Scientist: The binder covers a helical surface of a CHAD domain-containing protein from Strongyloides, rich in lysine and arginine with hydrophobic side chains between them. It is a 69-residue minibinder.

The target sequence is MSALDPKKLNEKIVSLRKVIKKAKVHLFRHHSRAILKLKNSKNDANLPKIERLEEELNVIKNIKPDPLSKIALVNTKTKDELLTNLKGKTPEERVEAKLLFVPVFEKEIDKFREQYPKWYQEVPFFLQRFGMIAKERKVKASGKDVIVHN

The starting binder is MEFKLSEEIEKAMKKLLEKLKKKGIDKKLFKLFLDLITDEDVADDFDKEEIEEDIKEFFQMFEEALENN

Co-folded model of the target and the binder:
């Protein structure tokens, strides 16, 4: 019986760092190819798309792996659900959605879910504990009163 | 952590950069790629062979762009 625990979840998040770097390289190449193709067309109508893709390249470079791993590990939406409605999203949200479905990353999430079939309950439960510790540290550091609502 | 590319990859990189300059293609994209692949936070997790394969694929992308002018 394979039961997830905090140590095993953390080990997976750490191992995903290398996988995410590979996914970032893949997406970076894909975007770069699209940018070069659009620039070679020398069509000013493509300038807005070029600008958006260049903005996304900087986002790809700067995305931190551990937050992305947590998004991927709890995600229940399909590729179609996440990639069909990109126009209302920030550049960060668009890049995150695209990275989730790069094959090398998607495959590793599938392997994890095969190993831990109750992932949909266990992962959010353990991540909530991680998040509570992080919130406590931020509240203490800021000295901020957060009881304005509820 | 110190990362060093093979002599063959470095030579290919210099040749590609010369071709890009001749075509007036901005090297900012190439620099961003190098920053991504040599990021110190995750550089130790990759072996040299995987990094060199990624670099070769990136070179092929630029070569294709140069041929399609």
């Amino acid at each position: 019986m394979s039961a997830l625990d905090p140590k095993k979840l953390n080990e997976k998040i750490v191992s995903l760092r290398k996988v995410i770097k590979k996914a970032k390289v893949h997406l970076f190449r894909h975007h770069s190819r699209a940018i070069l193709k659009l620039k070679n067309s020398k069509n000013d109508a493509n300038l807005p798309k070029i600008e958006r893709l260049e903005e996304e390249l900087n986002v790809i470079k700067n995305i931190k792996p551990d937050p992305l791993s947590k998004i991927a590990l709890v995600n229940t939406k399909t590729k179609d659900e996440l990639l069909t409605n990109l126009k209302g999203k920030t550049p960060e949200e668009r890049v995150e959605a695209k990275l989730l479905f790069v094959p090398v990353f998607e495959k590793e999430i599938d392997k994890f879910r095969e190993q831990y079939p109750k992932w949909y309950q266990e992962v959010p439960f353990f991540l909530q504990r991680f998040g509570m510790i992080a919130k406590e540290r931020k509240v203490k550091a800021s000295g901020k009163d957060v009881i304005v609502h509820n | 952590m110190e990362f060093k590319l093979s002599e063959e990859i470095e030579k290919a990189m210099k040749k590609l950069l010369e071709k890009l300059k001749k075509k007036g293609i901005d090297k900012k994209l190439f620099k961003l790629f190098l920053d991504l692949i040599t990021d110190e936070d995750v550089a130790d997790d990759f072996d040299k062979e995987e990094i060199e394969e990624d670099i070769k694929e990136f070179f092929q992308m630029f070569e294709e762009a140069l041929e399609n002018n």

Colleague: Every structure and binding outcome here comes from a computer prediction, not a measurement.

Scientist: What happens with the binder replacements F46R and A65E?

Colleague: Phe46, in a loop, lies against target Lys18, Lys21 and Lys22. Ala65, in the third helix, touches target Leu36 and makes a backbone hydrogen bond to Asn40. The pair is predicted to stabilize the complex and becomes the running best. Arg46 has no steady partner, while Glu65 meets target Arg33, Leu36 and Lys37, forming a salt bridge with Arg33. That charge pairing may help, though this variant cannot separate the replacements.

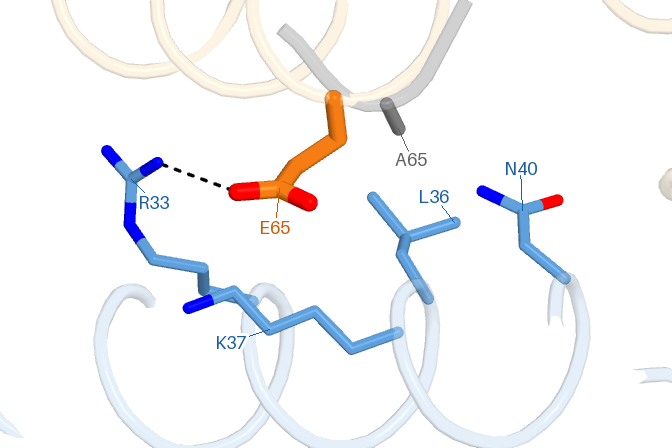
A65E beside target Arg33, Leu36, Lys37 and Asn40, with the old side chain gray, the new one orange and target residues blue. In every panel, a dashed line is a polar contact in that particular model; the description keeps to bonds found in a majority of the models.

Scientist: What about I25F, E50I and M61L?

Colleague: Binder Ile25 has no lasting contact, Glu50 pairs with target Lys22, and Met61 rests on target Arg29, Arg33 and Leu36. Together the replacements are predicted to destabilize the complex greatly. No reliable binding arrangement emerges, so the cause is uncertain.

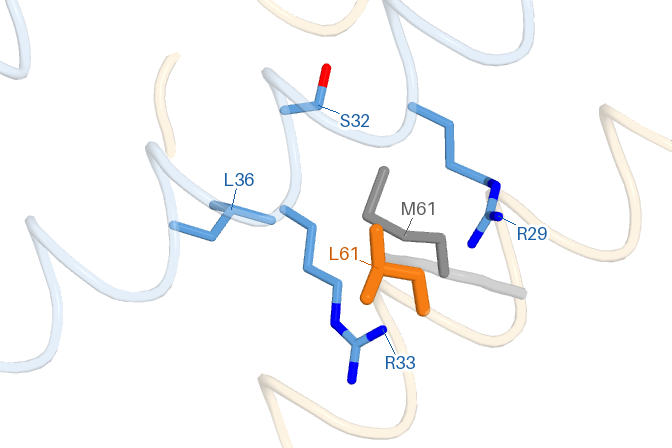
M61L with target Arg29, Ser32, Arg33 and Leu36.

Scientist: And F33M?

Colleague: Phe33, in the binder's second helix, sits against target Phe28. Predicted stability is essentially unchanged, and the running best keeps phenylalanine. Methionine also reaches Phe28, suggesting that a flexible hydrophobic chain can substitute for the ring.

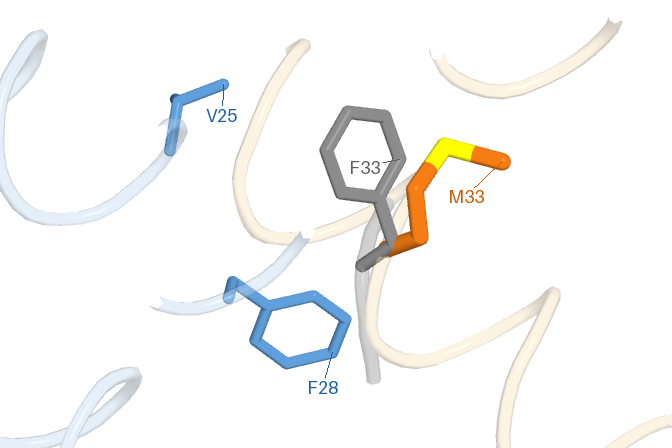
F33M near target Val25 and Phe28.

Scientist: How does E50W fare?

Colleague: It removes the third-helix glutamate that forms a salt bridge with target Lys22, and is predicted to destabilize the complex. Tryptophan lies against that lysine but cannot balance its charge. Binder Asp44 gains a salt bridge with target Lys18, apparently without making up the loss.

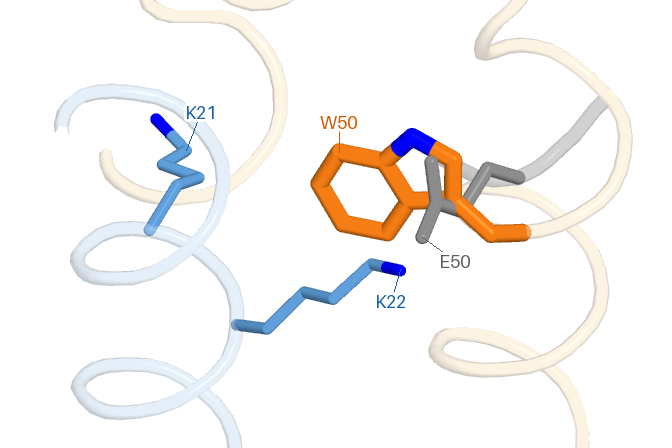
E50W beside target Lys21 and Lys22.

Scientist: Suppose D35Y comes with D54L?

Colleague: Binder Asp35 touches target Lys61, and Asp54 touches target Val25. This variant is predicted to destabilize the complex, and its placement is too uncertain to read contacts from. Removing two acids opposite a basic surface could be costly, but neither is singled out.

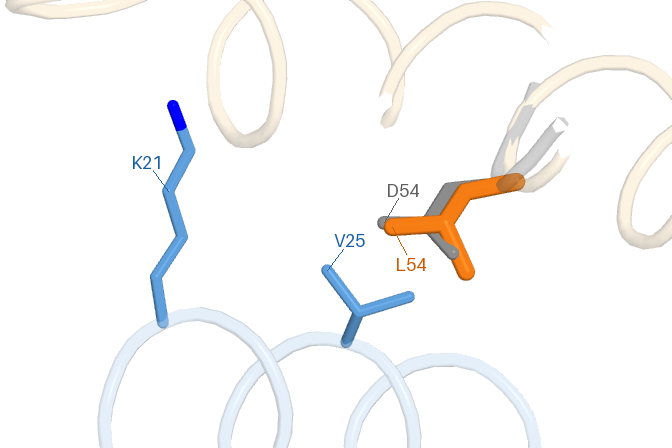
D54L near target Lys21 and Val25.

Scientist: What does F33L do?

Colleague: Again the ring against target Phe28 is replaced, and the change is predicted to destabilize the complex. Leucine still touches Phe28, while binder Phe58 loses target Ser32, as it also does with methionine. The contacts therefore don't explain the difference. Perhaps a shorter, branched chain fits less well.

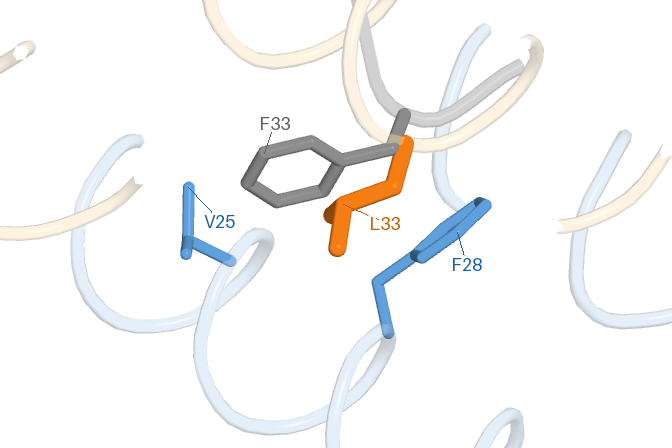
F33L near target Val25 and Phe28.

Scientist: And L36Q with E65Y?

Colleague: The binder's Leu36 covers target Lys24, Val25 and Phe28, while Glu65 holds the Arg33 salt bridge and touches target Leu36 and Lys37. Replacing both is predicted to destabilize the complex, with no trustworthy pose. A polar amide on a hydrophobic patch and a missing charge pair are both plausible causes.

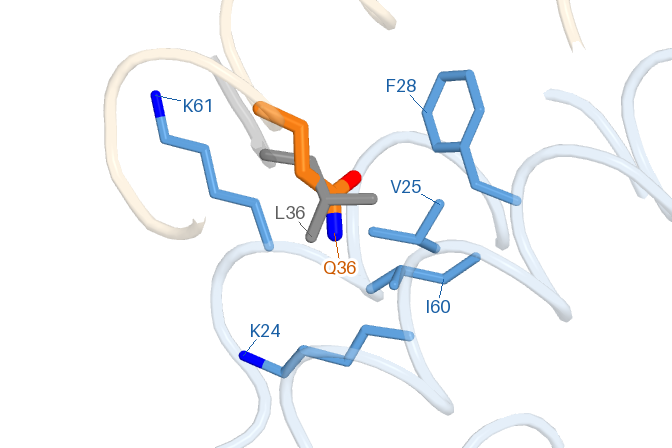
Binder L36Q among target Lys24, Val25, Phe28, Ile60 and Lys61.

Scientist: What comes of V42M?

Colleague: Val42, in the binder's loop, contacts target Lys21. The replacement is predicted to stabilize the complex and joins the running best. Methionine reaches both Lys21 and Lys24, probably benefiting from the hydrocarbon stretch of each lysine. Elsewhere, binder Lys28 gains a salt bridge with target Glu54, and binder Leu36 trades target Lys24 for Lys61.

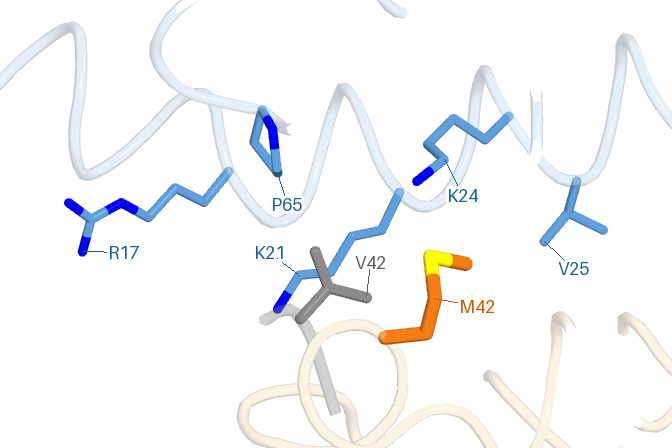
V42M with target Arg17, Lys21, Lys24, Val25 and Pro65.

Scientist: How about E65N?

Colleague: Glu65 spans target Arg33, Leu36 and Lys37, and exchanging it is predicted to destabilize the complex. The shorter, neutral asparagine retains only Leu36, and the Arg33 salt bridge disappears. This isolated change supports the inference that glutamate's reach and charge matter here.

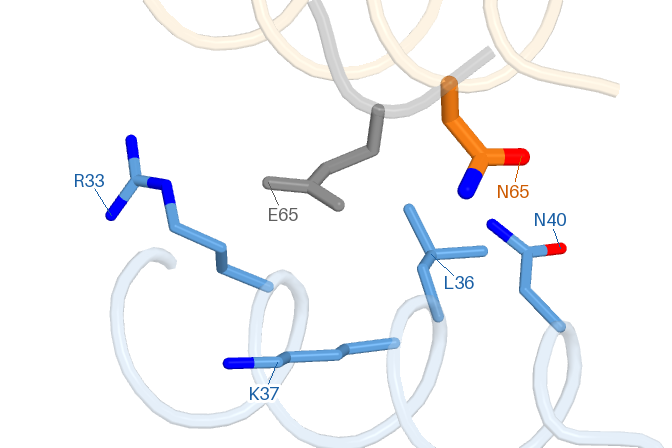
E65N beside target Arg33, Leu36, Lys37 and Asn40.

Scientist: And D35E?

Colleague: Binder Asp35 only grazes target Lys61 in the running best. Lengthening it leaves the predicted stability about level, so aspartate stays. Glutamate forms a salt bridge with Lys61, but the one between binder Lys28 and target Glu54 goes, and Arg46 loses a contact with target Lys21. These may cancel out.

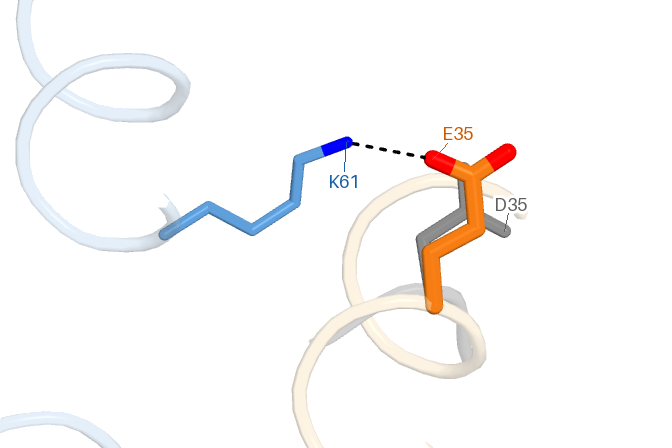
D35E with target Lys61.

Scientist: What if L32P, D35P and E65N are combined?

Colleague: Binder Leu32 rests on target Phe28, Asp35 brushes Lys61, and Glu65 pairs with Arg33. The combination is predicted to destabilize the complex severely, and yields no dependable pose. Proline lacks the backbone hydrogen needed for helical bonding, so two could disrupt the second helix. E65N is also unfavorable alone.

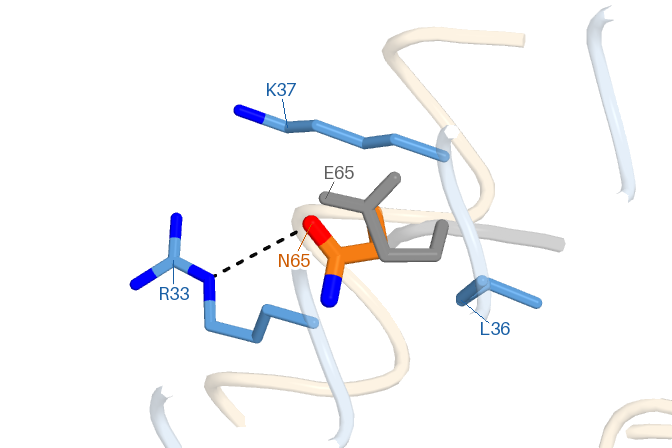
E65N near target Arg33, Leu36 and Lys37.

Scientist: What is the effect of R46M?

Colleague: In the running best, binder Arg46 lies against target Lys21. Methionine there is predicted to destabilize the complex. It touches Lys22 instead, and the salt bridge from binder Lys28 to target Glu54 is lost. D35E loses that bridge without a net cost, so the contacts offer no clear explanation.

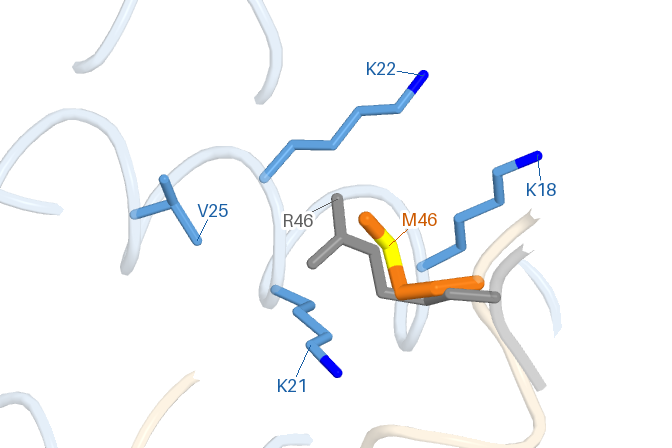
R46M among target Lys18, Lys21, Lys22 and Val25.

Scientist: And M61Q?

Colleague: Binder Met61 now lies across target Arg29, Ser32 and Arg33. The replacement is predicted to destabilize the complex. Glutamine hydrogen bonds to both arginines, but no longer touches Ser32, and binder Glu64 loses its salt bridge with Arg33. The new bonds probably fail to repay that loss and the weaker hydrophobic packing.

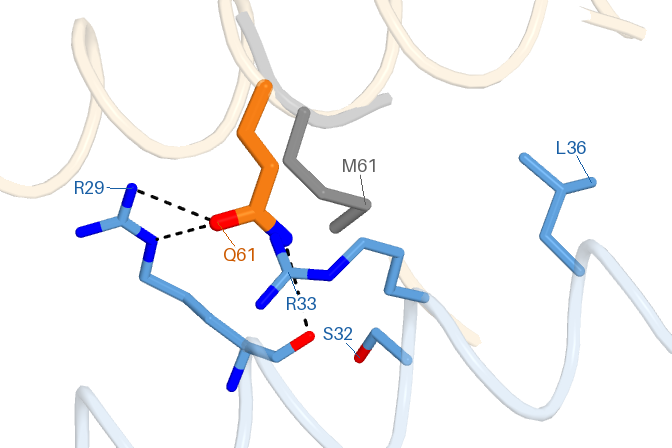
M61Q with target Arg29, Ser32, Arg33 and Leu36.

Scientist: How do D41E, M42L and R46E fare together?

Colleague: All three loop residues meet target Lys21, Asp41 through a backbone hydrogen bond, and Met42 also reaches Lys24. This variant is predicted to destabilize the complex sharply. Glu41 just skims target Pro65, Leu42 keeps only Lys21, and Glu46 finds no steady partner. Binder Asp45 also loses a salt bridge with Lys21. The loop's hold on that lysine seems to loosen, despite the added negative charge, but no single replacement can be blamed.

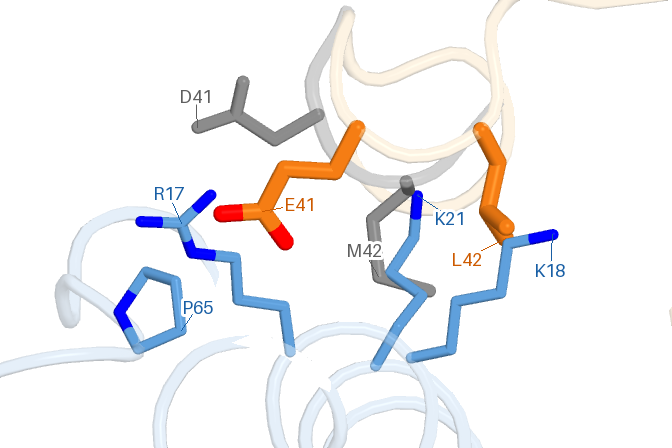
M42L and D41E near target Arg17, Lys18, Lys21 and Pro65, with the old binder laid onto the new pose.

Scientist: What about N69F?

Colleague: Asn69, at the binder's C-terminus, touches target Asn40. Phenylalanine is predicted to stabilize the complex and is carried into the running best. Its ring contacts target Leu36, Lys39 and Asn40, and binder Asn68 gains a backbone hydrogen bond to Asn40. Covering more nonpolar surface likely anchors this end, even though the salt bridge to target Glu54 is lost.

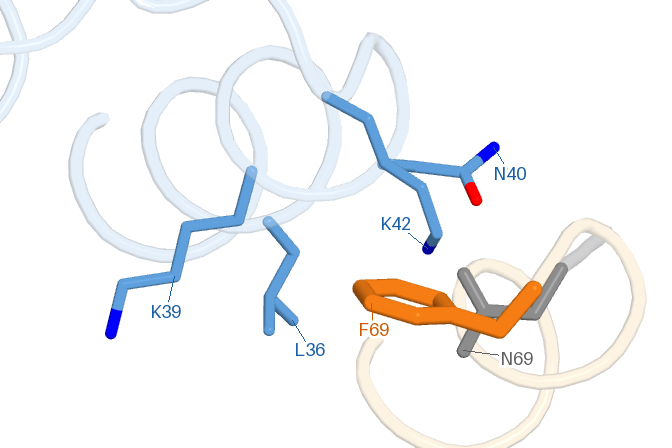
N69F beside target Leu36, Lys39, Asn40 and Lys42.

Scientist: And E64I?

Colleague: Binder Glu64 forms a salt bridge with target Arg33. Its replacement is predicted to destabilize the complex by a wide margin. Isoleucine makes no lasting contact, and neighboring Glu65 lets go of Arg33 too. The two glutamates appear to secure that arginine together.

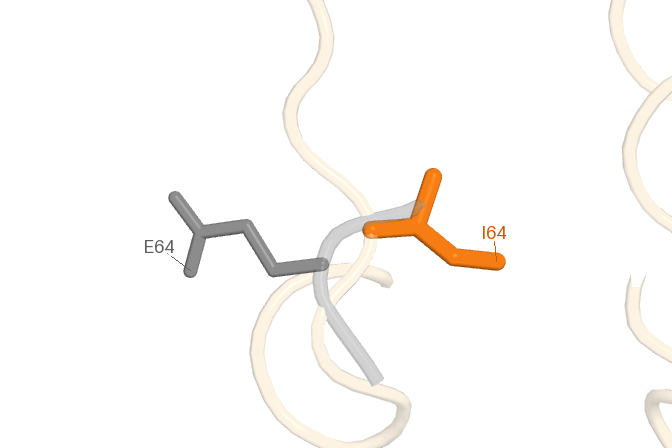
E64I, with the old binder laid onto the new pose and no target residue close enough to draw.

Scientist: What happens with D54A?

Colleague: Binder Asp54 sits against target Val25, and trimming it is predicted to destabilize the complex strongly. Alanine still touches Val25. Target Lys24 passes from binder Met42 to binder Leu36, but that hardly accounts for so large an effect. The aspartate's charge may matter near this basic surface, even without a direct salt bridge.

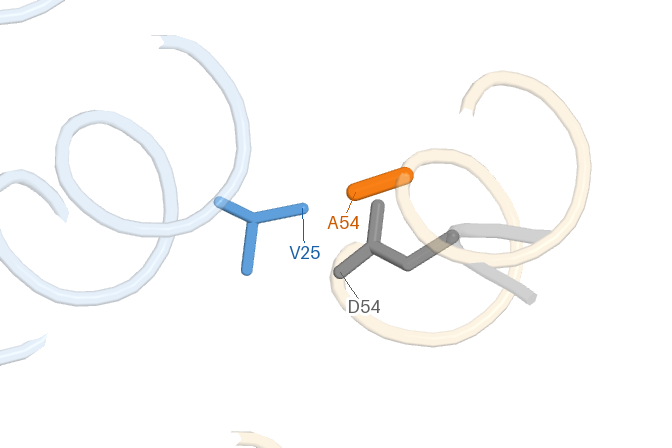
D54A with target Val25.

Scientist: And L32S, L36W and F62M?

Colleague: Binder Leu32 contacts target Phe28 and Leu57, binder Leu36 covers target Val25, Phe28 and Lys61, and Phe62 touches the target's Leu36. The trio is predicted to stabilize the complex and becomes the running best. Trp36 keeps leucine's partners and adds target Lys24, which Met42 gives up. The binder's new Ser32 hydrogen bonds to target Lys61, and Met62 retains phenylalanine's contact. The small serine may make room for the broad tryptophan ring, but their contributions cannot be separated.

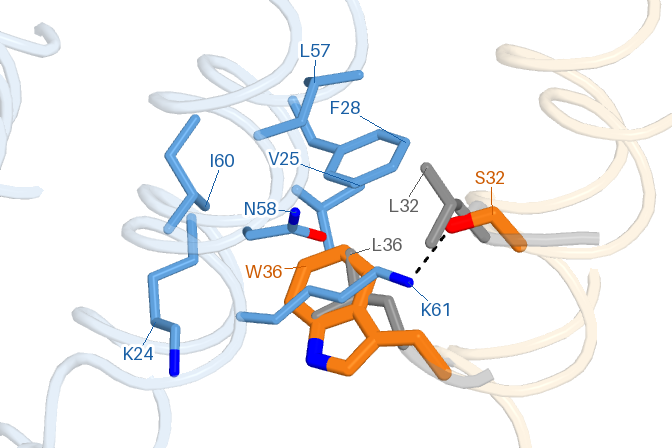
Binder L36W and L32S among target Lys24, Val25, Phe28, Leu57 and Lys61.

Scientist: Which design is best overall?

Colleague: That last variant, which carries L32S, L36W, V42M, F46R, F62M, A65E and N69F. Together these are predicted to stabilize the complex greatly relative to the start, and the modelled interface is confident.

Its sequence is MEFKLSEEIEKAMKKLLEKLKKKGIDKKLFKSFLDWITDEDMADDRDKEEIEEDIKEFFQMMEEELENF

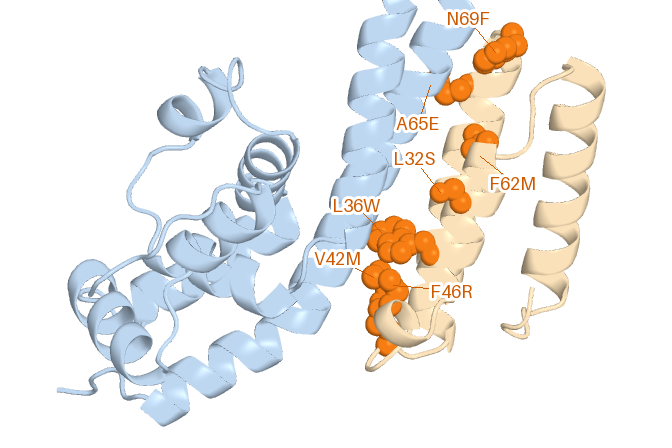
The whole final complex, with the target pale blue, the binder pale orange and side chains that differ from the start as orange spheres.

Scientist: So what does this target want from a binder?

Colleague: The predictions favor hydrophobic packing bordered by well-placed acids. Around target Phe28, that means phenylalanine or methionine at binder position 33, with Phe58 alongside, and Trp36 as part of a set with Ser32 and Met62. Binder Met42 suits target Lys21, Met61 suits the stretch from Arg29 to Arg33, and Phe69 covers target Leu36, Lys39 and Asn40.

Among charged binder residues, they favor Glu64 and Glu65 facing target Arg33, Glu50 near target Lys18 and Lys22, and Asp54 beside target Val25. Arginine is preferred to methionine at binder position 46, for unclear reasons.

They disfavor neutralizing those acids, putting leucine at binder position 33 or making position 61 polar. Prolines in the second helix and reworking the loop at target Lys21 also look risky, though that evidence comes from combined replacements. An extra hydrogen bond or salt bridge need not improve predicted binding when other contacts are lost along with it.